The target is a short chain dehydrogenase from Sphingobacteriaceae.

Target sequence: MNLKNKTILITGGASGIGLEAAKQFLTLGNKVIITGRNLLKLEEAKKAYPELTIIQSDAANPQDAIALFQKVEYLGRIDILYNNVGVMSGPLNLGVASAKHFEAAENEININYLGVIQLNNLFIEMLNV

Starting minibinder: MRLLIIPVDEYPGEHLLGSIDLEEYKKDNPDVVIIEVVKGGLSPEEFVDRLIEYIEEVYEEYS

This is the structural model for those sequences.
């Protein structure tokens, strides 16, 4: 088994697929860092799996991406980045022809896409050795 | 070797890196293996089982 003794960062790992992945990665003998914007869910996950490292971070906030990178860099380096959060499911509603709705949809897409791209670009330098 | 795991809904290659040439991105980051993983229709346990199998295959191929 090669998937052991790795440090793994999972975005959005406090529930669903991300938490299941965190659980199984820990069972295999890895260090696991999970992030999410809901601190209560992160704390619940850490109660269930005390070996988790939890870091509150909102993937839609660019400053949170920078802060997350700095915290992880202080802890060491990572071997695996699992982008579990935030493939956007599409625009808000293409059938609504309003300048405000279009700008809100455009802004949400830009934030979610740019936020994930920023996180990948920040961590790719740490990953690329 | 380092891994970047990117879940996709239905189509490999339609990820958030789609506005960036994926081949150029891989060329600029040669020590990173990018895994695109389709989520569709699986329970969390089934998906993670397959993800772990695929990660192991990647490590075996590169070691």
């Amino acid at each position: 088994m090669n998937l052991k003794n790795k440090t793994i960062l999972i975005t959005g790992g406090a529930s669903g697929i991300g938490l299941e992945a965190a659980k199984q990665f820990l069972t295999l003998g890895n260090k696991v860092i999970i992030t999410g914007r809901n601190l209560l869910k992160l704390e619940e996950a850490k109660k269930a799996y005390p070996e988790l490292t939890i870091i509150q971070s909102d993937a839609a906030n660019p400053q949170d991406a920078i802060a997350l990178f700095q915290k992880v860099e202080y802890l060491g380096r990572i071997d695996i980045l699992y982008n579990n959060v935030g493939v956007m499911s599409g625009p808000l509603n293409l059938g609504v022809a309003s300048a405000k709705h279009f700008e809100a949809a455009e802004n949400e897409i830009n934030i979610n896409y740019l936020g994930v791209i920023q996180l990948n670009n920040l961590f790719i330098e740490m990953l690329n050795v | 070797m380092r891994l970047l795991i990117i879940p996709v809904d239905e189509y490999p290659g339609e990820h958030l890196l789609g506005s960036i040439d994926l081949e150029e991105y891989k060329k600029d980051n040669p020590d990173v293996v990018i895994i695109e993983v389709v989520k569709g229709g699986l329970s969390p346990e089934e998906f993670v089982d397959r993800l772990i199998e695929y990660i192991e295959e990647v490590y075996e191929e590169y070691s």

All structures and binding outcomes here are predicted from modeled complexes, not measured.

Problem: How does R2E+E60S, in the binder's first strand and third helix, compare with the start?

Solution: It ranks worse, and the model cannot place it reliably. R2 had formed a salt bridge with target D79, which glutamate cannot do, while E60 only grazed target N2. Either substitution could be responsible.

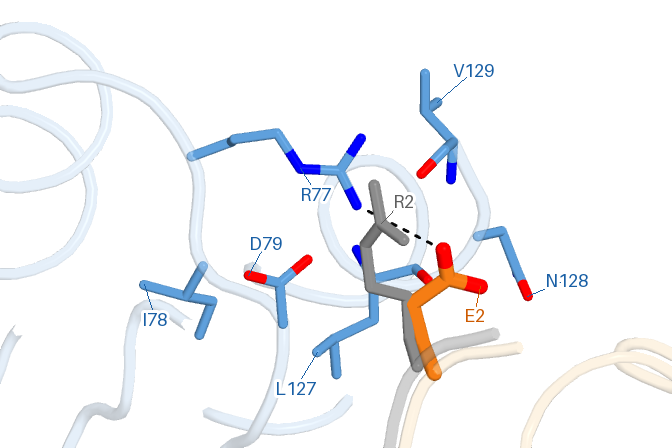
R2E near target R77, D79 and L127, with the old side chain gray, the new one orange and target residues blue. Throughout, dashed lines are the polar contacts of just the one model drawn; the description keeps to bonds found in a majority of the models.

Problem: What happens with R2Y+E60D?

Solution: Computed binding holds about level, so the start remains the running best. Tyrosine gives up the salt bridge but lies against target I78, D79, L81, I124 and L127, and D60 hydrogen-bonds to the backbone of target M1. These gains may offset the lost charge pair.

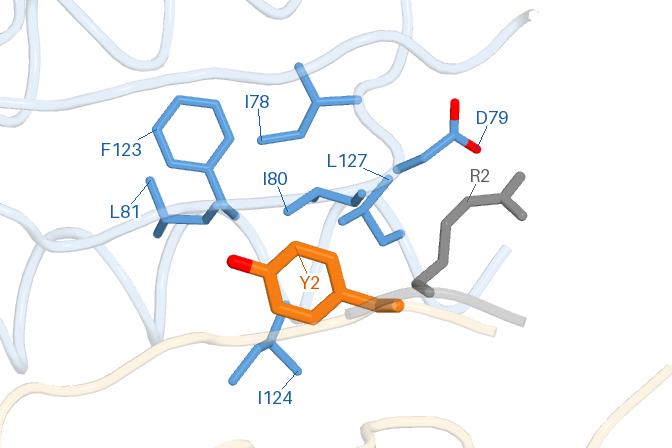
R2Y with target I78, D79, L81, I124 and L127.

Problem: What does D9E+F47L do in a binder loop and the third helix?

Solution: The ranking is essentially unchanged, and neither substitution is kept. The longer E9 reaches target M88, and leucine touches target I17 as phenylalanine did, suggesting that position 47 needs no aromatic ring.

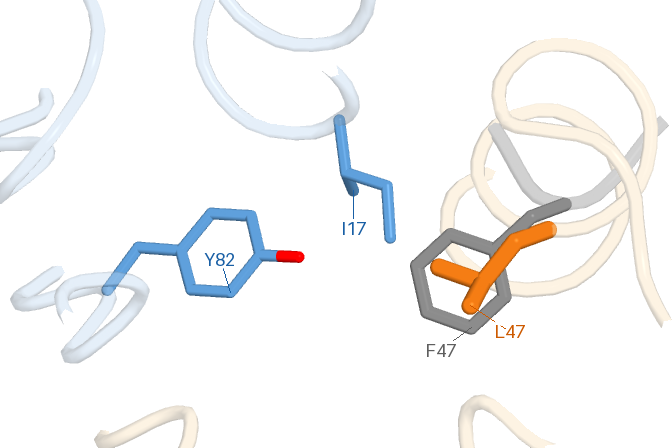
F47L with target I17 and Y82.

Problem: How does I5D+D28G, in the first strand and second helix, fare?

Solution: It ranks far worse, with no dependable pose. I5 had rested against target I80 and Y82 while its backbone paired with target L81 and N83. Burying a charge there is probably costly, although glycine may also loosen the second helix.

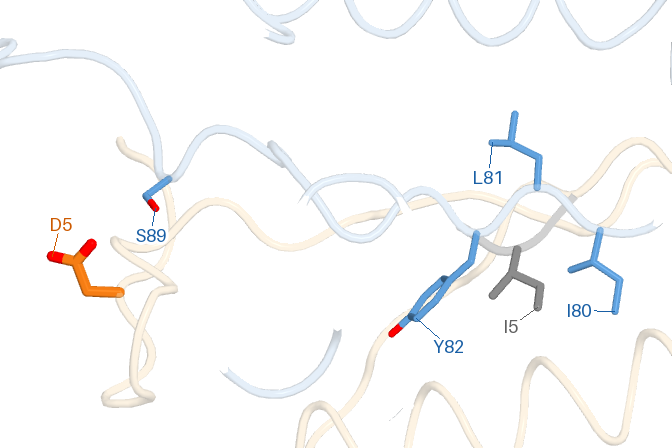
I5D near target I80, L81 and Y82, with the variant laid onto the earlier pose.

Problem: What follows from L3E+L16A, in the first strand and first helix?

Solution: Computed binding goes down sharply, and the placement becomes uncertain. Binder L3 had contacted target I80, and binder L16 target Y113. A charged side chain and a very short one are plausibly poor replacements on these nonpolar surfaces.

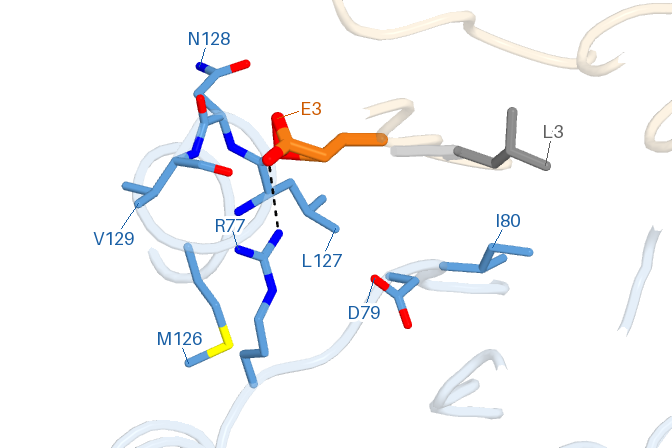
L3E with target R77, D79 and I80.

Problem: Where does I5L+L16E rank?

Solution: It ranks worse. L5 preserves the strand pairing and the contacts with target I80 and Y82, but E16 loses target Y113. That loss is the likelier cause, though leucine may also suit a strand less well than isoleucine.

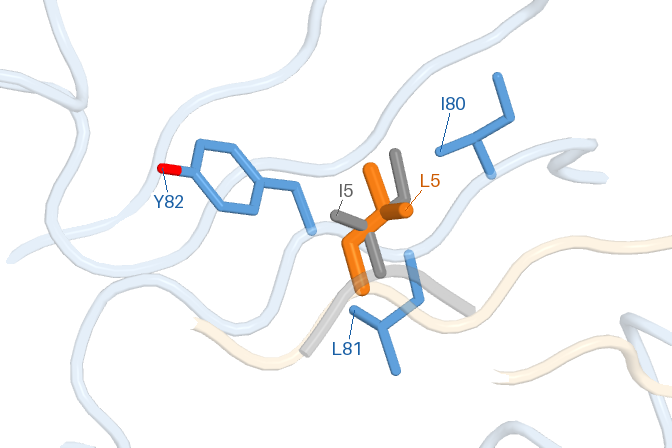
I5L with target I80, L81 and Y82.

Problem: What is the effect of L3Y+E45H, in the first strand and third helix?

Solution: The variant ranks far worse and has no trustworthy pose. Histidine removes a like-charge pairing between binder E45 and target E20, which seems harmless. Suspicion therefore falls on tyrosine, which may fit poorly where leucine met target I80.

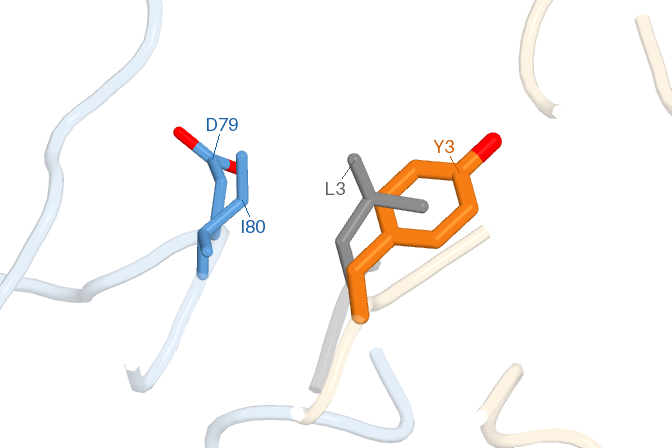
L3Y with target D79 and I80.

Problem: How does R2E do alongside the loop substitution K39D?

Solution: It ranks about the same and is not carried forward. E2 forms a salt bridge with target R77 in place of arginine's bridge to target D79, while D39 only brushes target I17. With both charges nearby, the target apparently accepts either sign, so charge reversal alone does not explain the result for R2E+E60S.

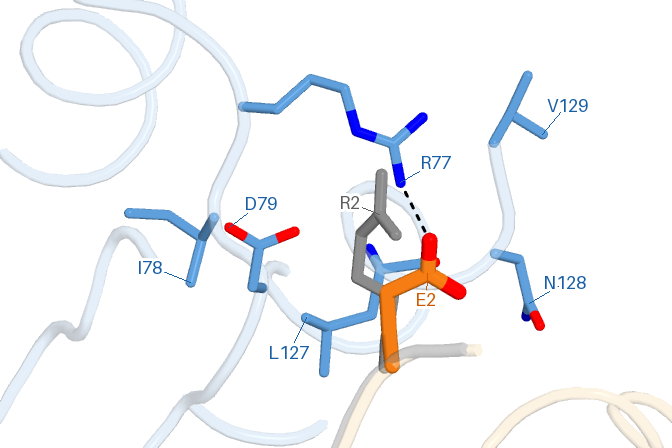
R2E with target R77, D79 and L127.

Problem: What comes of pairing R2Y with I52M, in the third helix?

Solution: Computed binding goes down. Y2 now contacts only target L127, and M52 retains target Q24 and F25 but trades target L3 and L28 for A21. Since R2Y was tolerated earlier, methionine's altered fit is a reasonable suspect.

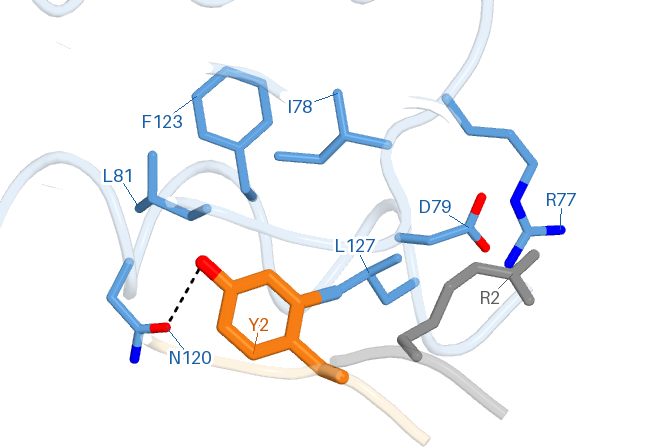
R2Y with target D79, L81 and L127.

Problem: How does I5N+E45A compare?

Solution: It ranks far worse, and no convincing pose emerges. Alanine shortens the side chain facing target E20, while asparagine puts a polar group where I5 met target I80 and Y82. Together with I5D, this suggests that even uncharged polarity is unwelcome there.

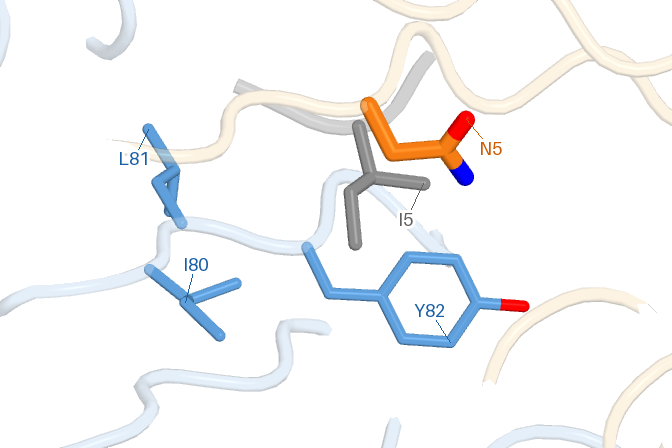
I5N near target I80, L81 and Y82, with the variant laid onto the earlier pose.

Problem: What do the loop substitutions D31R+K39A bring?

Solution: Computed binding goes up, making this the running best. R31 keeps the backbone hydrogen bond to target N128 and extends to target V129, while A39 drops a faint contact with target N84. Binder D49 also gains a hydrogen bond to target Q24. Arginine's reach may help, but the credit belongs to the pair.

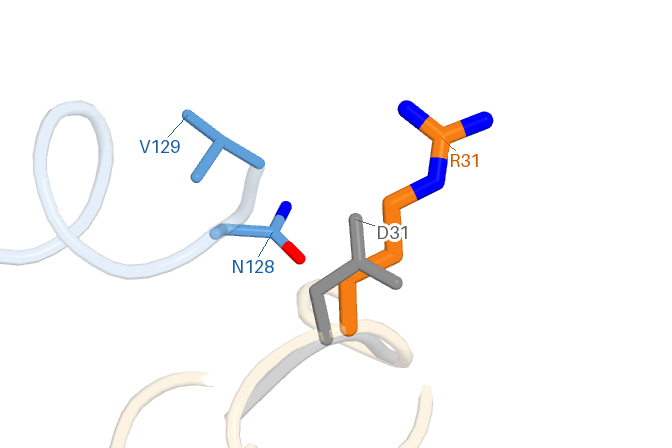
D31R with target N128 and V129.

Problem: How does L17S+E56P, in the first and third helices, affect the running best?

Solution: The variant ranks worse. Serine loses the contact that binder L17 made with target Y113. Proline loses E56's hydrogen bonds to target N2 and L3, touching only target M1, and probably distorts the helix too.

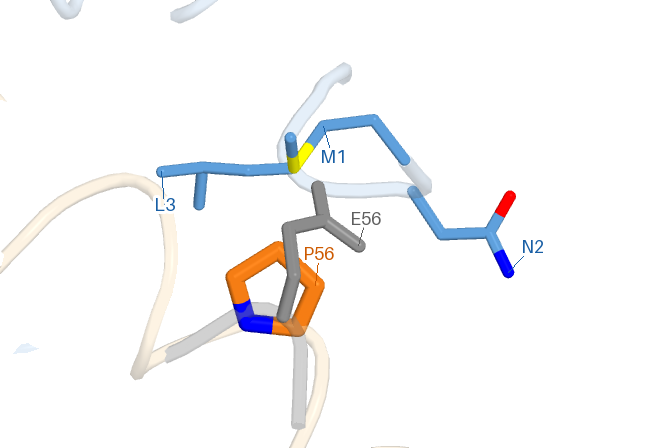
E56P with target M1, N2 and L3.

Problem: What happens with L4F+Y59M, in the first strand and third helix?

Solution: Computed binding goes down steeply. L4 had nestled against target L81, N120 and L127, whereas the bulkier F4 barely reaches the two leucines. M59 keeps target L3 and gains M1, but loses N2 and K6. Both changes may contribute.

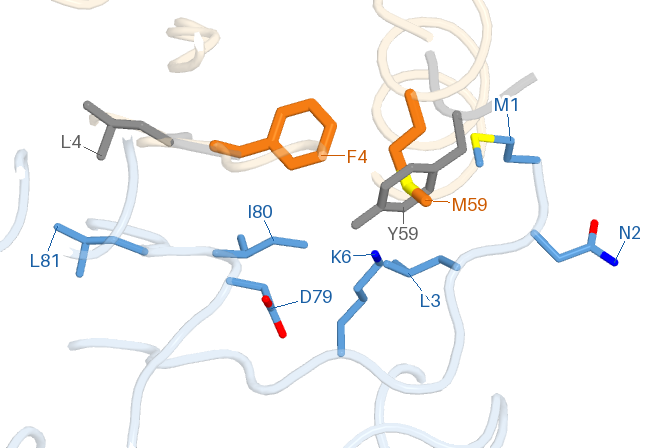
L4F+Y59M with target M1, N2, L3, K6 and L81.

Problem: Where does S19G+F47I, in a loop and the third helix, land?

Solution: It ranks better and becomes the running best, keeping D31R+K39A. Position 19 has no steady target contact before or after, and I47 still meets target I17, so these local contacts do not explain the gain. Elsewhere, binder E10 acquires a hydrogen bond to target N112, perhaps through a shift in the binder.

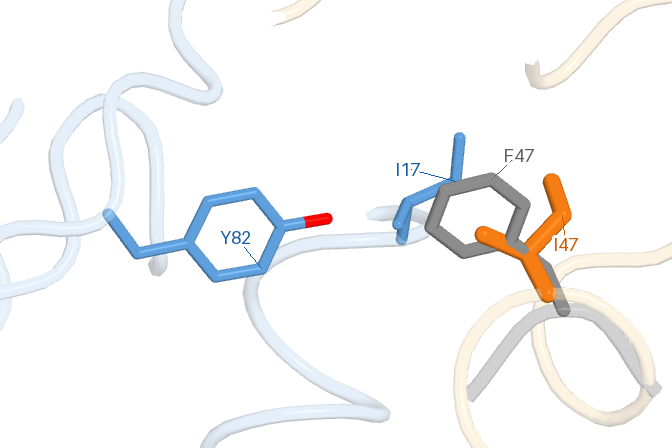
F47I with target I17 and Y82.

Problem: What does L3F+E10D, in the first strand and the following loop, do?

Solution: Computed binding goes down. F3 retains the strand pairing and its contact with target I80, but D10 loses the hydrogen bond to target N112. Binder Y11 also leaves target N112 and Y113, and binder H15 loses its hydrogen bond to Y113. The shorter acid may unsettle this loop, though phenylalanine could share the blame.

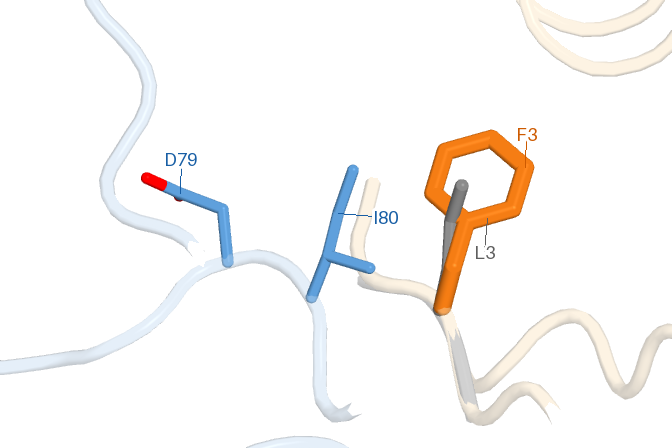
L3F with target D79 and I80.

Problem: How does L16M+N29Y, in the first helix and a loop, rank?

Solution: Worse than the running best. L16 had contacted target Y113 and V116, with a backbone hydrogen bond to target N120, and M16 holds none of these. Y29 still meets target I124 and N128, which points toward position 16, where nonpolar character alone may be insufficient.

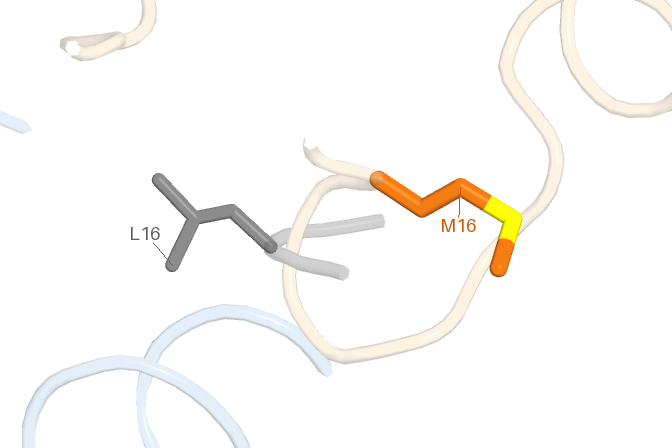
L16M, with the old binder laid onto the new pose and no target residue close enough to draw.

Problem: What results from L3H+I52L?

Solution: The variant ranks far worse. H3 loses both the backbone pairing with target D79 and L81 and the contact with target I80. L52 keeps target Q24, F25 and L28 but misses target L3. The disrupted strand is probably the larger cost.

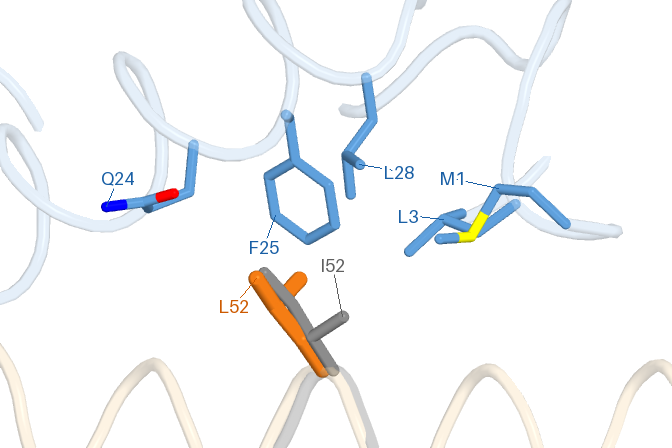
I52L with target L3, Q24, F25 and L28.

The overall best carries S19G+D31R+K39A+F47I and ranks far better than the start, with a confidently predicted interface.

Final sequence: MRLLIIPVDEYPGEHLLGGIDLEEYKKDNPRVVIIEVVAGGLSPEEIVDRLIEYIEEVYEEYS

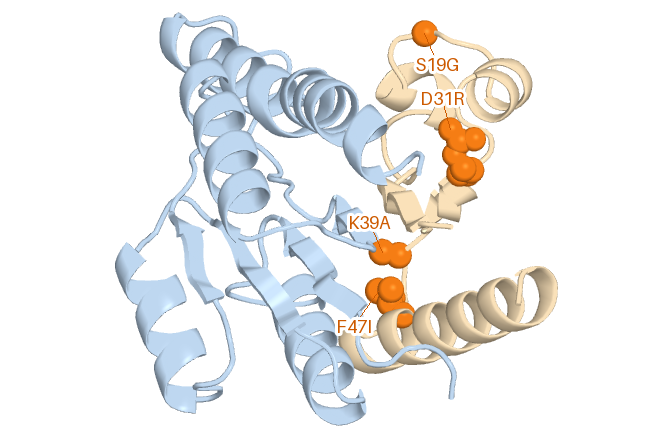
The final complex, with the target pale blue, the binder pale orange and side chains that differ from the start as orange spheres.

The predictions favor a binder strand that pairs with target D79, L81 and N83 and carries aliphatic side chains: L3 against target I80, L4 against L81 and L127, and I5 against I80 and Y82. Every variant altering these three ranks worse, and polar replacements accompany large drops. Binder position 2 is more tolerant, accepting either charge or tyrosine in some pairings.

Along the third helix, the models favor a nonpolar residue at 47 against target I17, I52 against target L3, F25 and L28, hydrogen-bonding E56 at target N2 and L3, and aromatic Y59 near target K6. Elsewhere they favor binder L16 on target Y113 and V116, E10 reaching target N112, and R31 beside target N128 and V129.

Because substitutions come in pairs, individual preferences remain inferences. The patterns argue against polar or aromatic residues at binder positions 3 and 4 or polar ones at 5, against replacing L16 or I52, and against proline at 56.